Engineer: Which surface of the target does this antibody Fv cover? The target is ThiS, a bacterial thiamine biosynthesis protein.

Its sequence is: MKLTVKLIGPLIYEGGFSEKALTLPGPMTAGELSAYVKIDKKRPTIITRNGKAVAAGDQLKDGDRVVISHIYSGG

The starting Fv is: VH: QVQLVQSGAEVKKPGASVKVSCKAFGYTFTDFVIHWVRQAPGQGLEWVGWINPNSGNTYYAQKFQGRVTMTRDTSISTAYMELSRLRSDDTAVYYCARGDELDDFLAFAVWGQGTMVTVSS VL: DIQMTQSPSSVSASVGDRVTIACRASQDVGTEVNWYQQRPGKAPQLLIYAASRLQSGVPSRFSGSGSGTDFTLTINSLQPEDFATYYCQQYNLLPFTFGGGTKLEIK

Computed backbone of the complex, before any changes:
């Protein structure tokens, strides 16, 4: 399964990339993809699939553009 | 007071290497990524890369890949940038920089004073 | 790579003037733009982060705005200490890139 993953803000430090085309070993949910790209499970994030917000349990599809954003603390 | 203090100016010949140090004061060194930025005389700012002092993980701009090495020594709260196979267009002031206290916005809130590296024959 | 194009490259102004400096990103960077001030012979200093947020200790005469590709830095009521070079910087996509700078000179 091939996806494009974009990391926003300080997540770039954790992932070591800002945007990357990935070939995944198999089907994944949004939450599983976040762990696959080494985003800390404790860090609150917002994940969009093709511009729409998704839950961690939502399934991803071949060709998706996935954006993982940090939920900023405070103002 | 949060501060980054860099090593002194260097004069090098083409083909040599230079290693610049950046010592952190007034905060937990391993909590913040250290960036390196250079500025050739009369020119703009150019991002070189980063090191995560906690893990030692690095990212280098493609322009510097294969010539730059960033390291750190956590026991003395010091980051290093080494640039090899120097050429005259590497003449620049080299800055280290750190993000803000919130670590949310990748903004370079703290800068070292800069280290002038002159490459001439 | 994302190009950050600043305009103008230089501007002459008087104390008390209002100055606006533009920065255009070659692609959508959201609000992931910072602004720096650099006085001659000094390291850059952060003014604005996240396009519009004022860094602690920065005078309120500085403001930033924009999203997507078009960003501005505004200095209201220019002071003598504001004569410097100003840089925008994006952090949306690696490598991080700076604008070419805008030199603000006293008239």
């Amino acid at each position: 399964m091939k996806l494009t993953v974009k990391l926003i803000g300080p997540l770039i430090y954790e992932g070591g990339f800002s945007e990357k085309a990935l070939t995944l070993p198999g089907p994944m949910t949004a939450g599983e993809l976040s762990a696959y790209v080494k985003i800390d499970k404790k860090r609150p994030t917002i994940i969009t699939r093709n511009g729409k917000a998704v839950a961690a349990g939502d399934q991803l599809k071949d060709g998706d553009r996935v954006v993982i954003s940090h939920i900023y603390s405070g103002g | 007071q949060v501060q980054l203090v860099q090593s002194g100016a260097e004069v090098k010949k083409p083909g040599a290497s230079v290693k610049v140090s950046c010592k952190a004061f007034g905060y937990t060194f391993t909590d913040f990524v250290i960036h390196w930025v250079r500025q050739a005389p009369g020119q703009g700012l150019e991002w070189v890369g980063w090191i995560n002092p906690n893990s030692g993980n690095t990212y280098y701009a493609q322009k510097f890949q294969g010539r730059v090495t960033m390291t750190r020594d956590t026991s003395i709260s010091t980051a290093y940038m080494e640039l090899s196979r120097l050429r005259s267009d590497d003449t620049a002031v080299y800055y280290c920089a750190r993000g803000d206290e919130l670590d949310d916005f990748l903004a370079f809130a703290v800068w070292g004073q800069g280290t002038m590296v002159t490459v001439s024959s | 790579d994302i190009q950050m194009t600043q305009s103008p490259s230089s501007v002459s102004a008087s104390v008390g003037d209002r100055v606006t400096i533009a920065c255009r990103a070659s692609q959508d960077v959201g609000t992931e733009v910072n602004w720096y001030q650099q006085r001659p012979g000094k390291a850059p200093q952060l003014l604005i982060y996240a396009a519009s947020r004022l860094q602690s200790g920065v005078p309120s005469r500085f403001s930033g705005s924009g999203s997507g590709t078009d960003f501005t830095l505004t200095i209201n009521s220019l002071q003598p200490e504001d004569f410097a070079t100003y840089y925008c910087q994006q952090y949306n996509l690696l490598p991080f890139t700076f604008g070419g700078g805008t030199k603000l000179e006293i008239k």

Analyst: It covers a short helix carrying Pro10, Ile12 and Tyr13, the flanking stretches from Lys6 to Ser18, and the tail from His70 onward. VH surrounds Tyr13 and reaches the tail, while VL meets Lys6, Gly9, Ile12, Phe17, Ser18 and the terminal Gly75. All structures and binding effects here are computed rather than measured, and may be mistaken. Antibody residues are marked VH or VL, unmarked ones belong to ThiS, and numbering is sequential along each chain.

Engineer: What does VL Leu93Asn do in CDR-L3?

Analyst: The modelled interaction stays about the same. The leucine only brushes Lys6, Ser18 and Glu19, whereas the asparagine hydrogen-bonds to Lys6 and rests against Ser18. An amide suits these polar neighbours, but the bond may only repay the cost of shedding water. The starting design remains the current lead.

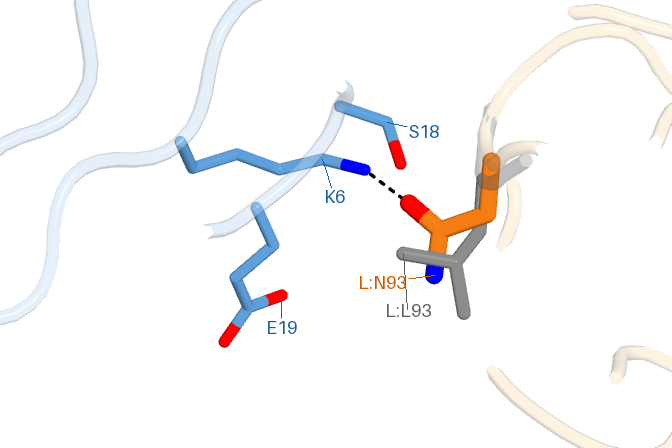
VL Leu93Asn is shown with the old side chain in gray, the new one in orange, and target residues Lys6, Ser18 and Glu19 in blue. The close-ups each come from a single predicted structure, whose polar contacts are dashed; a bond that most other predictions lack is treated as absent in the text.

Engineer: And VH Asp103Ala, in CDR-H3?

Analyst: It ties with the current lead in silico and is set aside. The aspartate grazes Pro10 and Tyr13, and the alanine grazes only Pro10, so the carboxylate seems to contribute little.

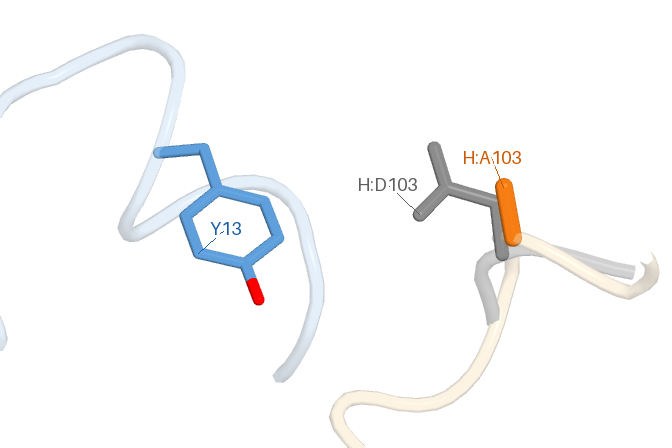
VH Asp103Ala is shown beside target Tyr13.

Engineer: How about VL Arg53Asn, in CDR-L2?

Analyst: Predicted stability is essentially unchanged. The arginine hydrogen-bonds to the backbone of Gly75, which the shorter asparagine hardly reaches. A bond to a terminal glycine, probably a mobile one, may be worth little. The arginine stays.

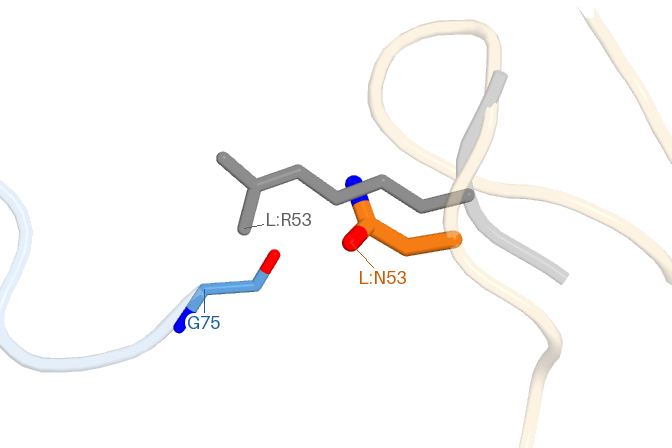
VL Arg53Asn is shown with target Gly75.

Engineer: What happens with VH Asn52Lys, in CDR-H2?

Analyst: This swap is predicted to stabilize the complex. The asparagine has no lasting contact with ThiS, while the lysine donates a hydrogen bond to the backbone of Tyr13. Its longer, flexible side chain probably spans a gap that asparagine cannot. This design becomes the current lead.

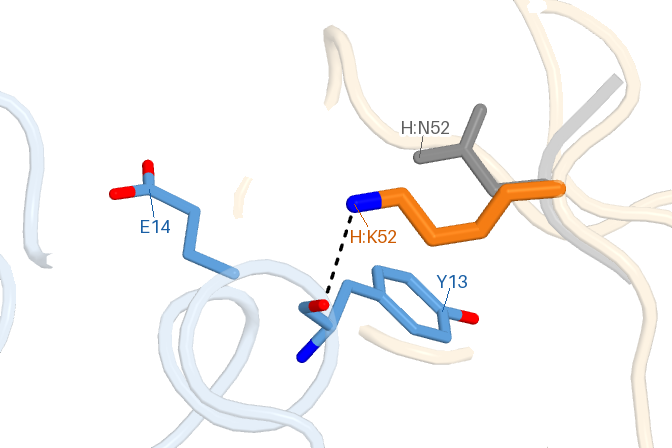
VH Asn52Lys is shown near target Tyr13 and Glu14.

Engineer: On that background, what does VH Asp103Asn do?

Analyst: It makes no real difference to the modelled interaction. Here the aspartate just touches Pro10, and the asparagine holds no steady contact. As with alanine, removing the charge appears neutral, and the swap is not kept.

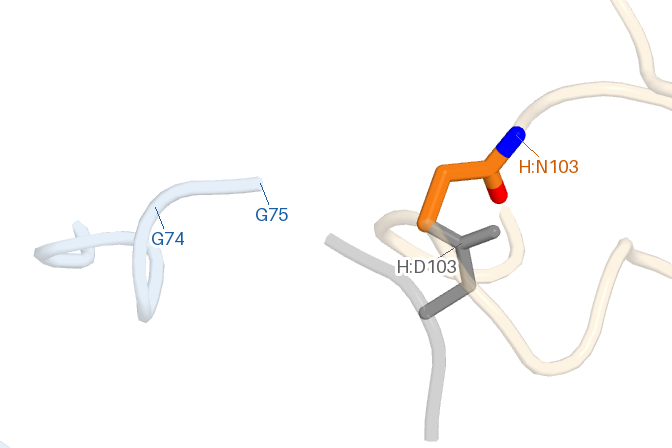
VH Asp103Asn is shown with target Gly74 and Gly75.

Engineer: How does VL Leu94Thr fare in CDR-L3?

Analyst: The modelled interaction gets weaker. The leucine lies against Ile12, Phe17 and Ser18, and its backbone hydrogen-bonds to Ser18. Threonine keeps the Ser18 contacts and adds a side-chain hydrogen bond there, but loses Ile12 and Phe17. The polar gain apparently cannot replace the cover over that hydrophobic patch, so leucine stays.

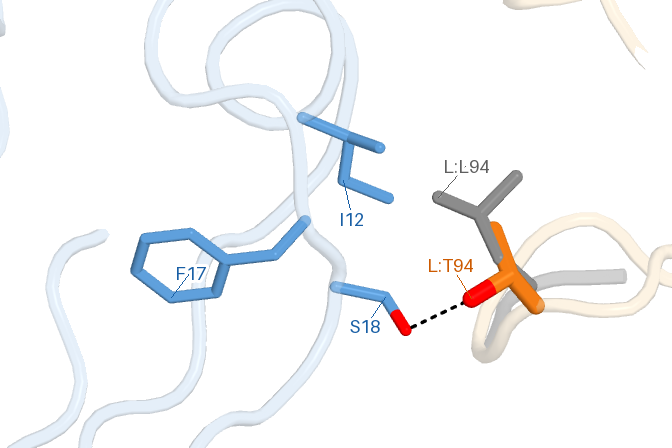
VL Leu94Thr is shown with target Ile12, Phe17 and Ser18.

Engineer: What about the framework swap VL Tyr49Leu?

Analyst: The design is level with the current lead in silico. Neither residue makes steady contact with ThiS, which may be why the ring is dispensable. The current lead is unchanged.

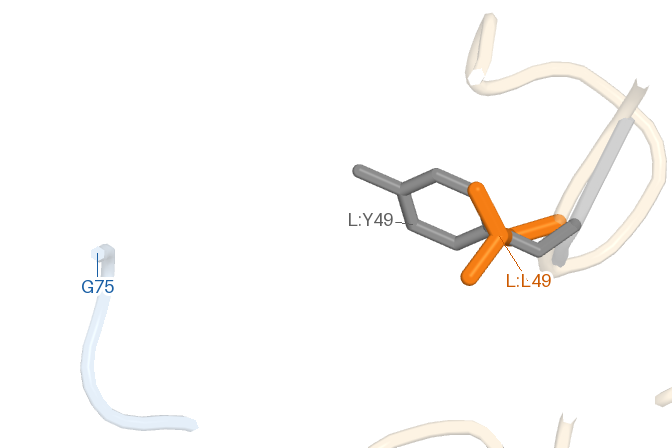
VL Tyr49Leu is shown with target Gly75.

Engineer: And VL Tyr49His at the same position?

Analyst: Predicted binding again holds steady. Histidine, like tyrosine, stays off the target. Elsewhere, VH Asp104 gains a salt bridge with Arg43, and VL Arg53 both hydrogen-bonds to Tyr72 and leans on it. Those additions bring no evident benefit, and the tyrosine is retained.

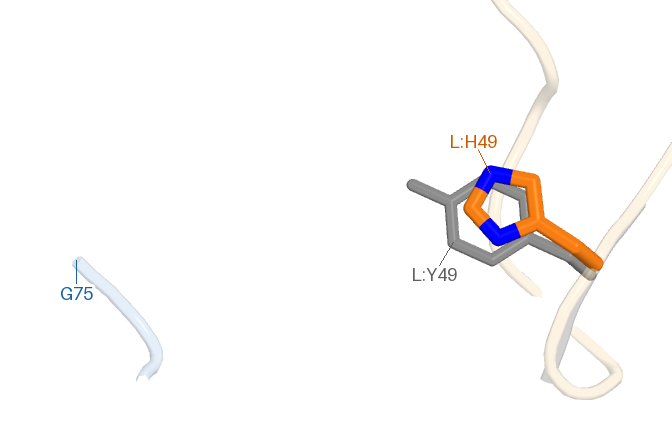
VL Tyr49His is shown with target Gly75.

Engineer: What comes of VH Gly99Val, in CDR-H3?

Analyst: It outperforms the current lead in silico. Glycine has no side chain and no steady contact, whereas valine presses against Tyr13, plausibly filling a gap beside the ring. Other gains may help too: VH Tyr59 meets Gly16, VH Leu106 meets Ile12, and VH Asp104 forms a salt bridge with Arg43. The current lead now carries VH Lys52 and VH Val99.

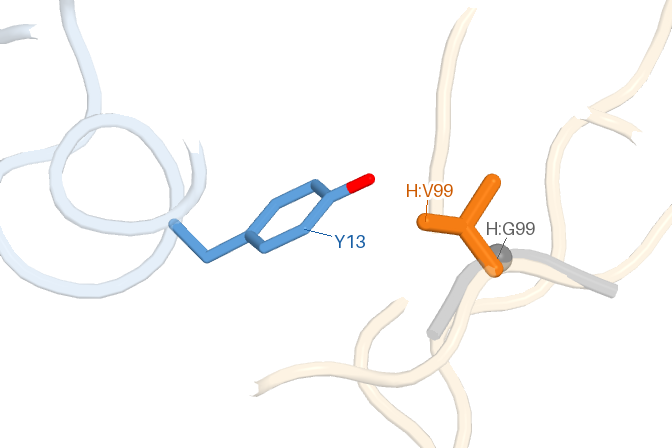
VH Gly99Val is shown beside target Tyr13.

Engineer: Further along that loop, what does VH Leu102Val do?

Analyst: The complex is predicted to be about as stable as before. The leucine's backbone hydrogen-bonds to Arg43, while the valine has no persistent contact. VH Leu106 also leaves Ile12, but VH Glu101 and VH Asp104 settle against Pro10, the latter against His70 too. The gains and losses may cancel, and the swap is dropped.

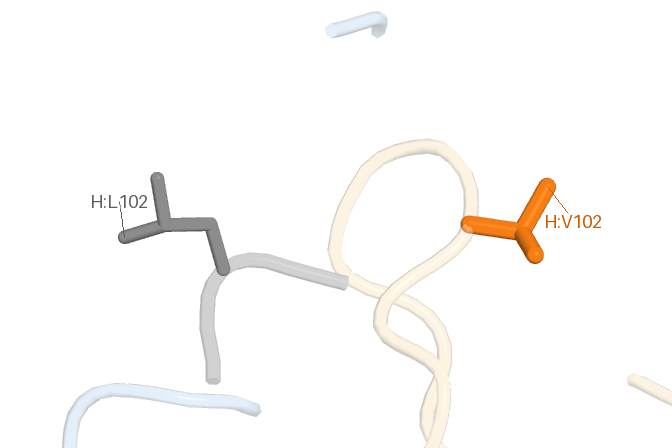
VH Leu102Val is shown with the old binder laid onto the new pose and no target residue close enough to draw.

Engineer: How does VH Trp50Tyr, in CDR-H2, compare?

Analyst: It roughly matches the current lead in silico. Tryptophan spans Ile12 and Tyr13, and tyrosine reaches only Tyr13. VH Leu106 and VL Phe96 also lose Ile12, and VH Tyr59 loses Gly16. An aromatic ring against Tyr13 may be enough here, though the contacts don't explain why those losses cost so little. Tryptophan stays.

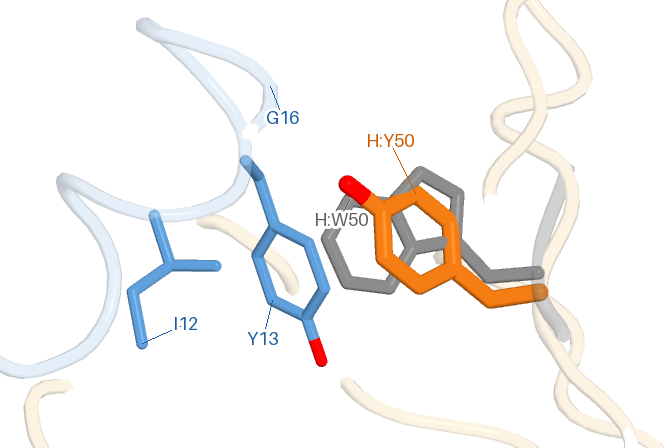
VH Trp50Tyr is shown with target Ile12, Tyr13 and Gly16.

Engineer: What about VH Val33Asn, in CDR-H1?

Analyst: That swap is predicted to destabilize the complex. Both residues sit against Tyr13, but with asparagine, VH Lys52 loses its bond to the Tyr13 backbone and VH Val99 loses its packing there. A polar amide in place of a compact hydrophobic group seems to unsettle the surrounding pocket. The valine is kept.

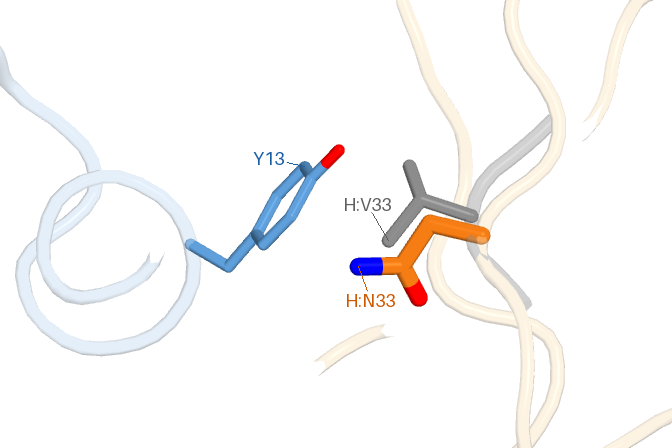
VH Val33Asn is shown beside target Tyr13.

Engineer: And VH Ala107Tyr, in CDR-H3?

Analyst: The modelled interaction gets stronger. Neither alanine nor tyrosine contacts ThiS steadily, so the effect looks indirect. The backbone of VH Asp103 gains a hydrogen bond to Arg43, while VH Asp104 bonds through its backbone to His70 and through its side chain to the Ser73 backbone. VH Leu106 gives up Gly9. The bulky ring may brace the loop in a shape that suits Arg43 and the tail. VH Tyr107 joins the current lead.

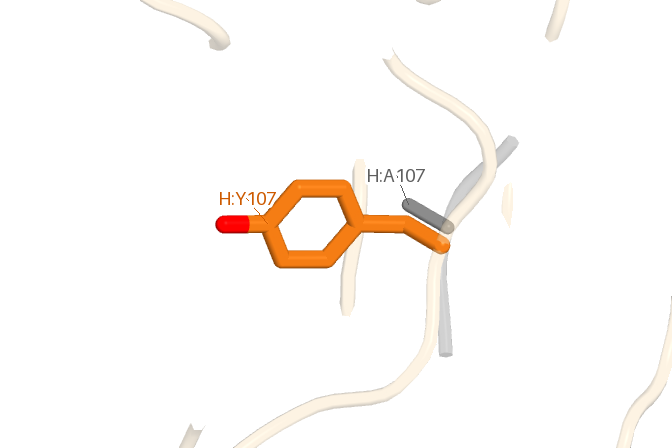
VH Ala107Tyr is shown with no target residue close enough to draw.

Engineer: What does VH Phe32His do in CDR-H1?

Analyst: It is neutral in silico. Neither ring engages the target, though CDR-H3 contacts shift. VH Glu101 trades Tyr13 for Pro10, VH Asp103 trades its backbone bond to Arg43 for contact with Tyr72, and VH Asp104 trades its backbone bond to His70 for contact with Ile8. These exchanges seem to balance, and phenylalanine stays.

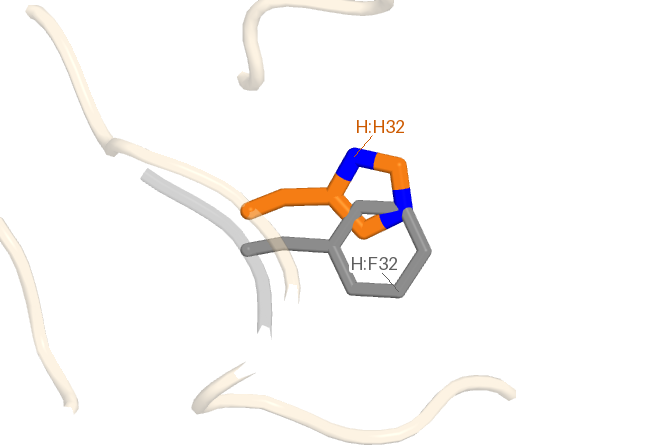
VH Phe32His is shown with no target residue near enough to include.

Engineer: How does VH Trp50Ile fare in CDR-H2?

Analyst: It underperforms in silico by a wide margin. Tryptophan covers Ile12 and Tyr13, but the isoleucine design yields no reliable bound structure, so its contacts cannot be read. Since tyrosine is tolerated, the likely need is a broad aromatic face, which a branched aliphatic chain lacks. The swap is rejected.

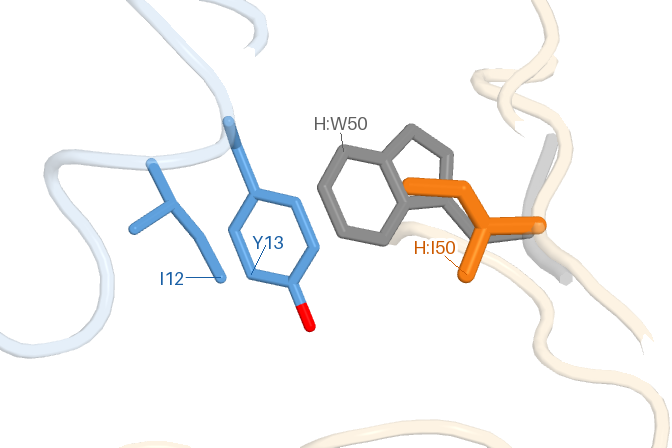
VH Trp50Ile is shown with target Ile12 and Tyr13, the variant laid onto the earlier design's pose.

Engineer: Which design comes out best overall?

Analyst: The one combining VH Asn52Lys, VH Gly99Val and VH Ala107Tyr, with VL unchanged. It far outperforms the start in silico, and its interface is predicted with confidence.

Its sequence is: VH: QVQLVQSGAEVKKPGASVKVSCKAFGYTFTDFVIHWVRQAPGQGLEWVGWIKPNSGNTYYAQKFQGRVTMTRDTSISTAYMELSRLRSDDTAVYYCARVDELDDFLYFAVWGQGTMVTVSS VL: DIQMTQSPSSVSASVGDRVTIACRASQDVGTEVNWYQQRPGKAPQLLIYAASRLQSGVPSRFSGSGSGTDFTLTINSLQPEDFATYYCQQYNLLPFTFGGGTKLEIK

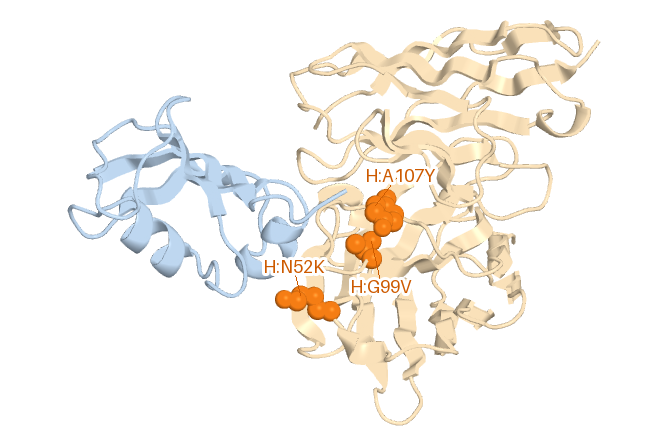
The whole final complex is shown with ThiS in pale blue, the Fv in pale orange, and side chains that differ from the start as orange spheres.

Engineer: So what does ThiS want from a binder?

Analyst: The predictions favor a snug pocket around Tyr13. That means an aromatic residue at VH 50, compact hydrophobic valines at VH 33 and VH 99, and a long donor such as lysine at VH 52 to reach the target backbone. VH His35 and VH Leu106 also line that pocket, though no swap tests them.

They also favor leucine at VL 94, by Ile12 and Phe17, and a CDR-H3 that hydrogen-bonds to Arg43 and the tail, apparently supported by tyrosine at VH 107. VH Phe105 against Tyr72, VL Glu32 at Gly9 and VL Asn92 at Lys6 are further contacts left untested.

The swaps tried at VL 49, 53 and 93 and at VH 32, 102 and 103 make little predicted difference. The changes to avoid, on these predictions, are a polar replacement at VH 33 or VL 94 and, above all, giving up the aromatic ring at VH 50.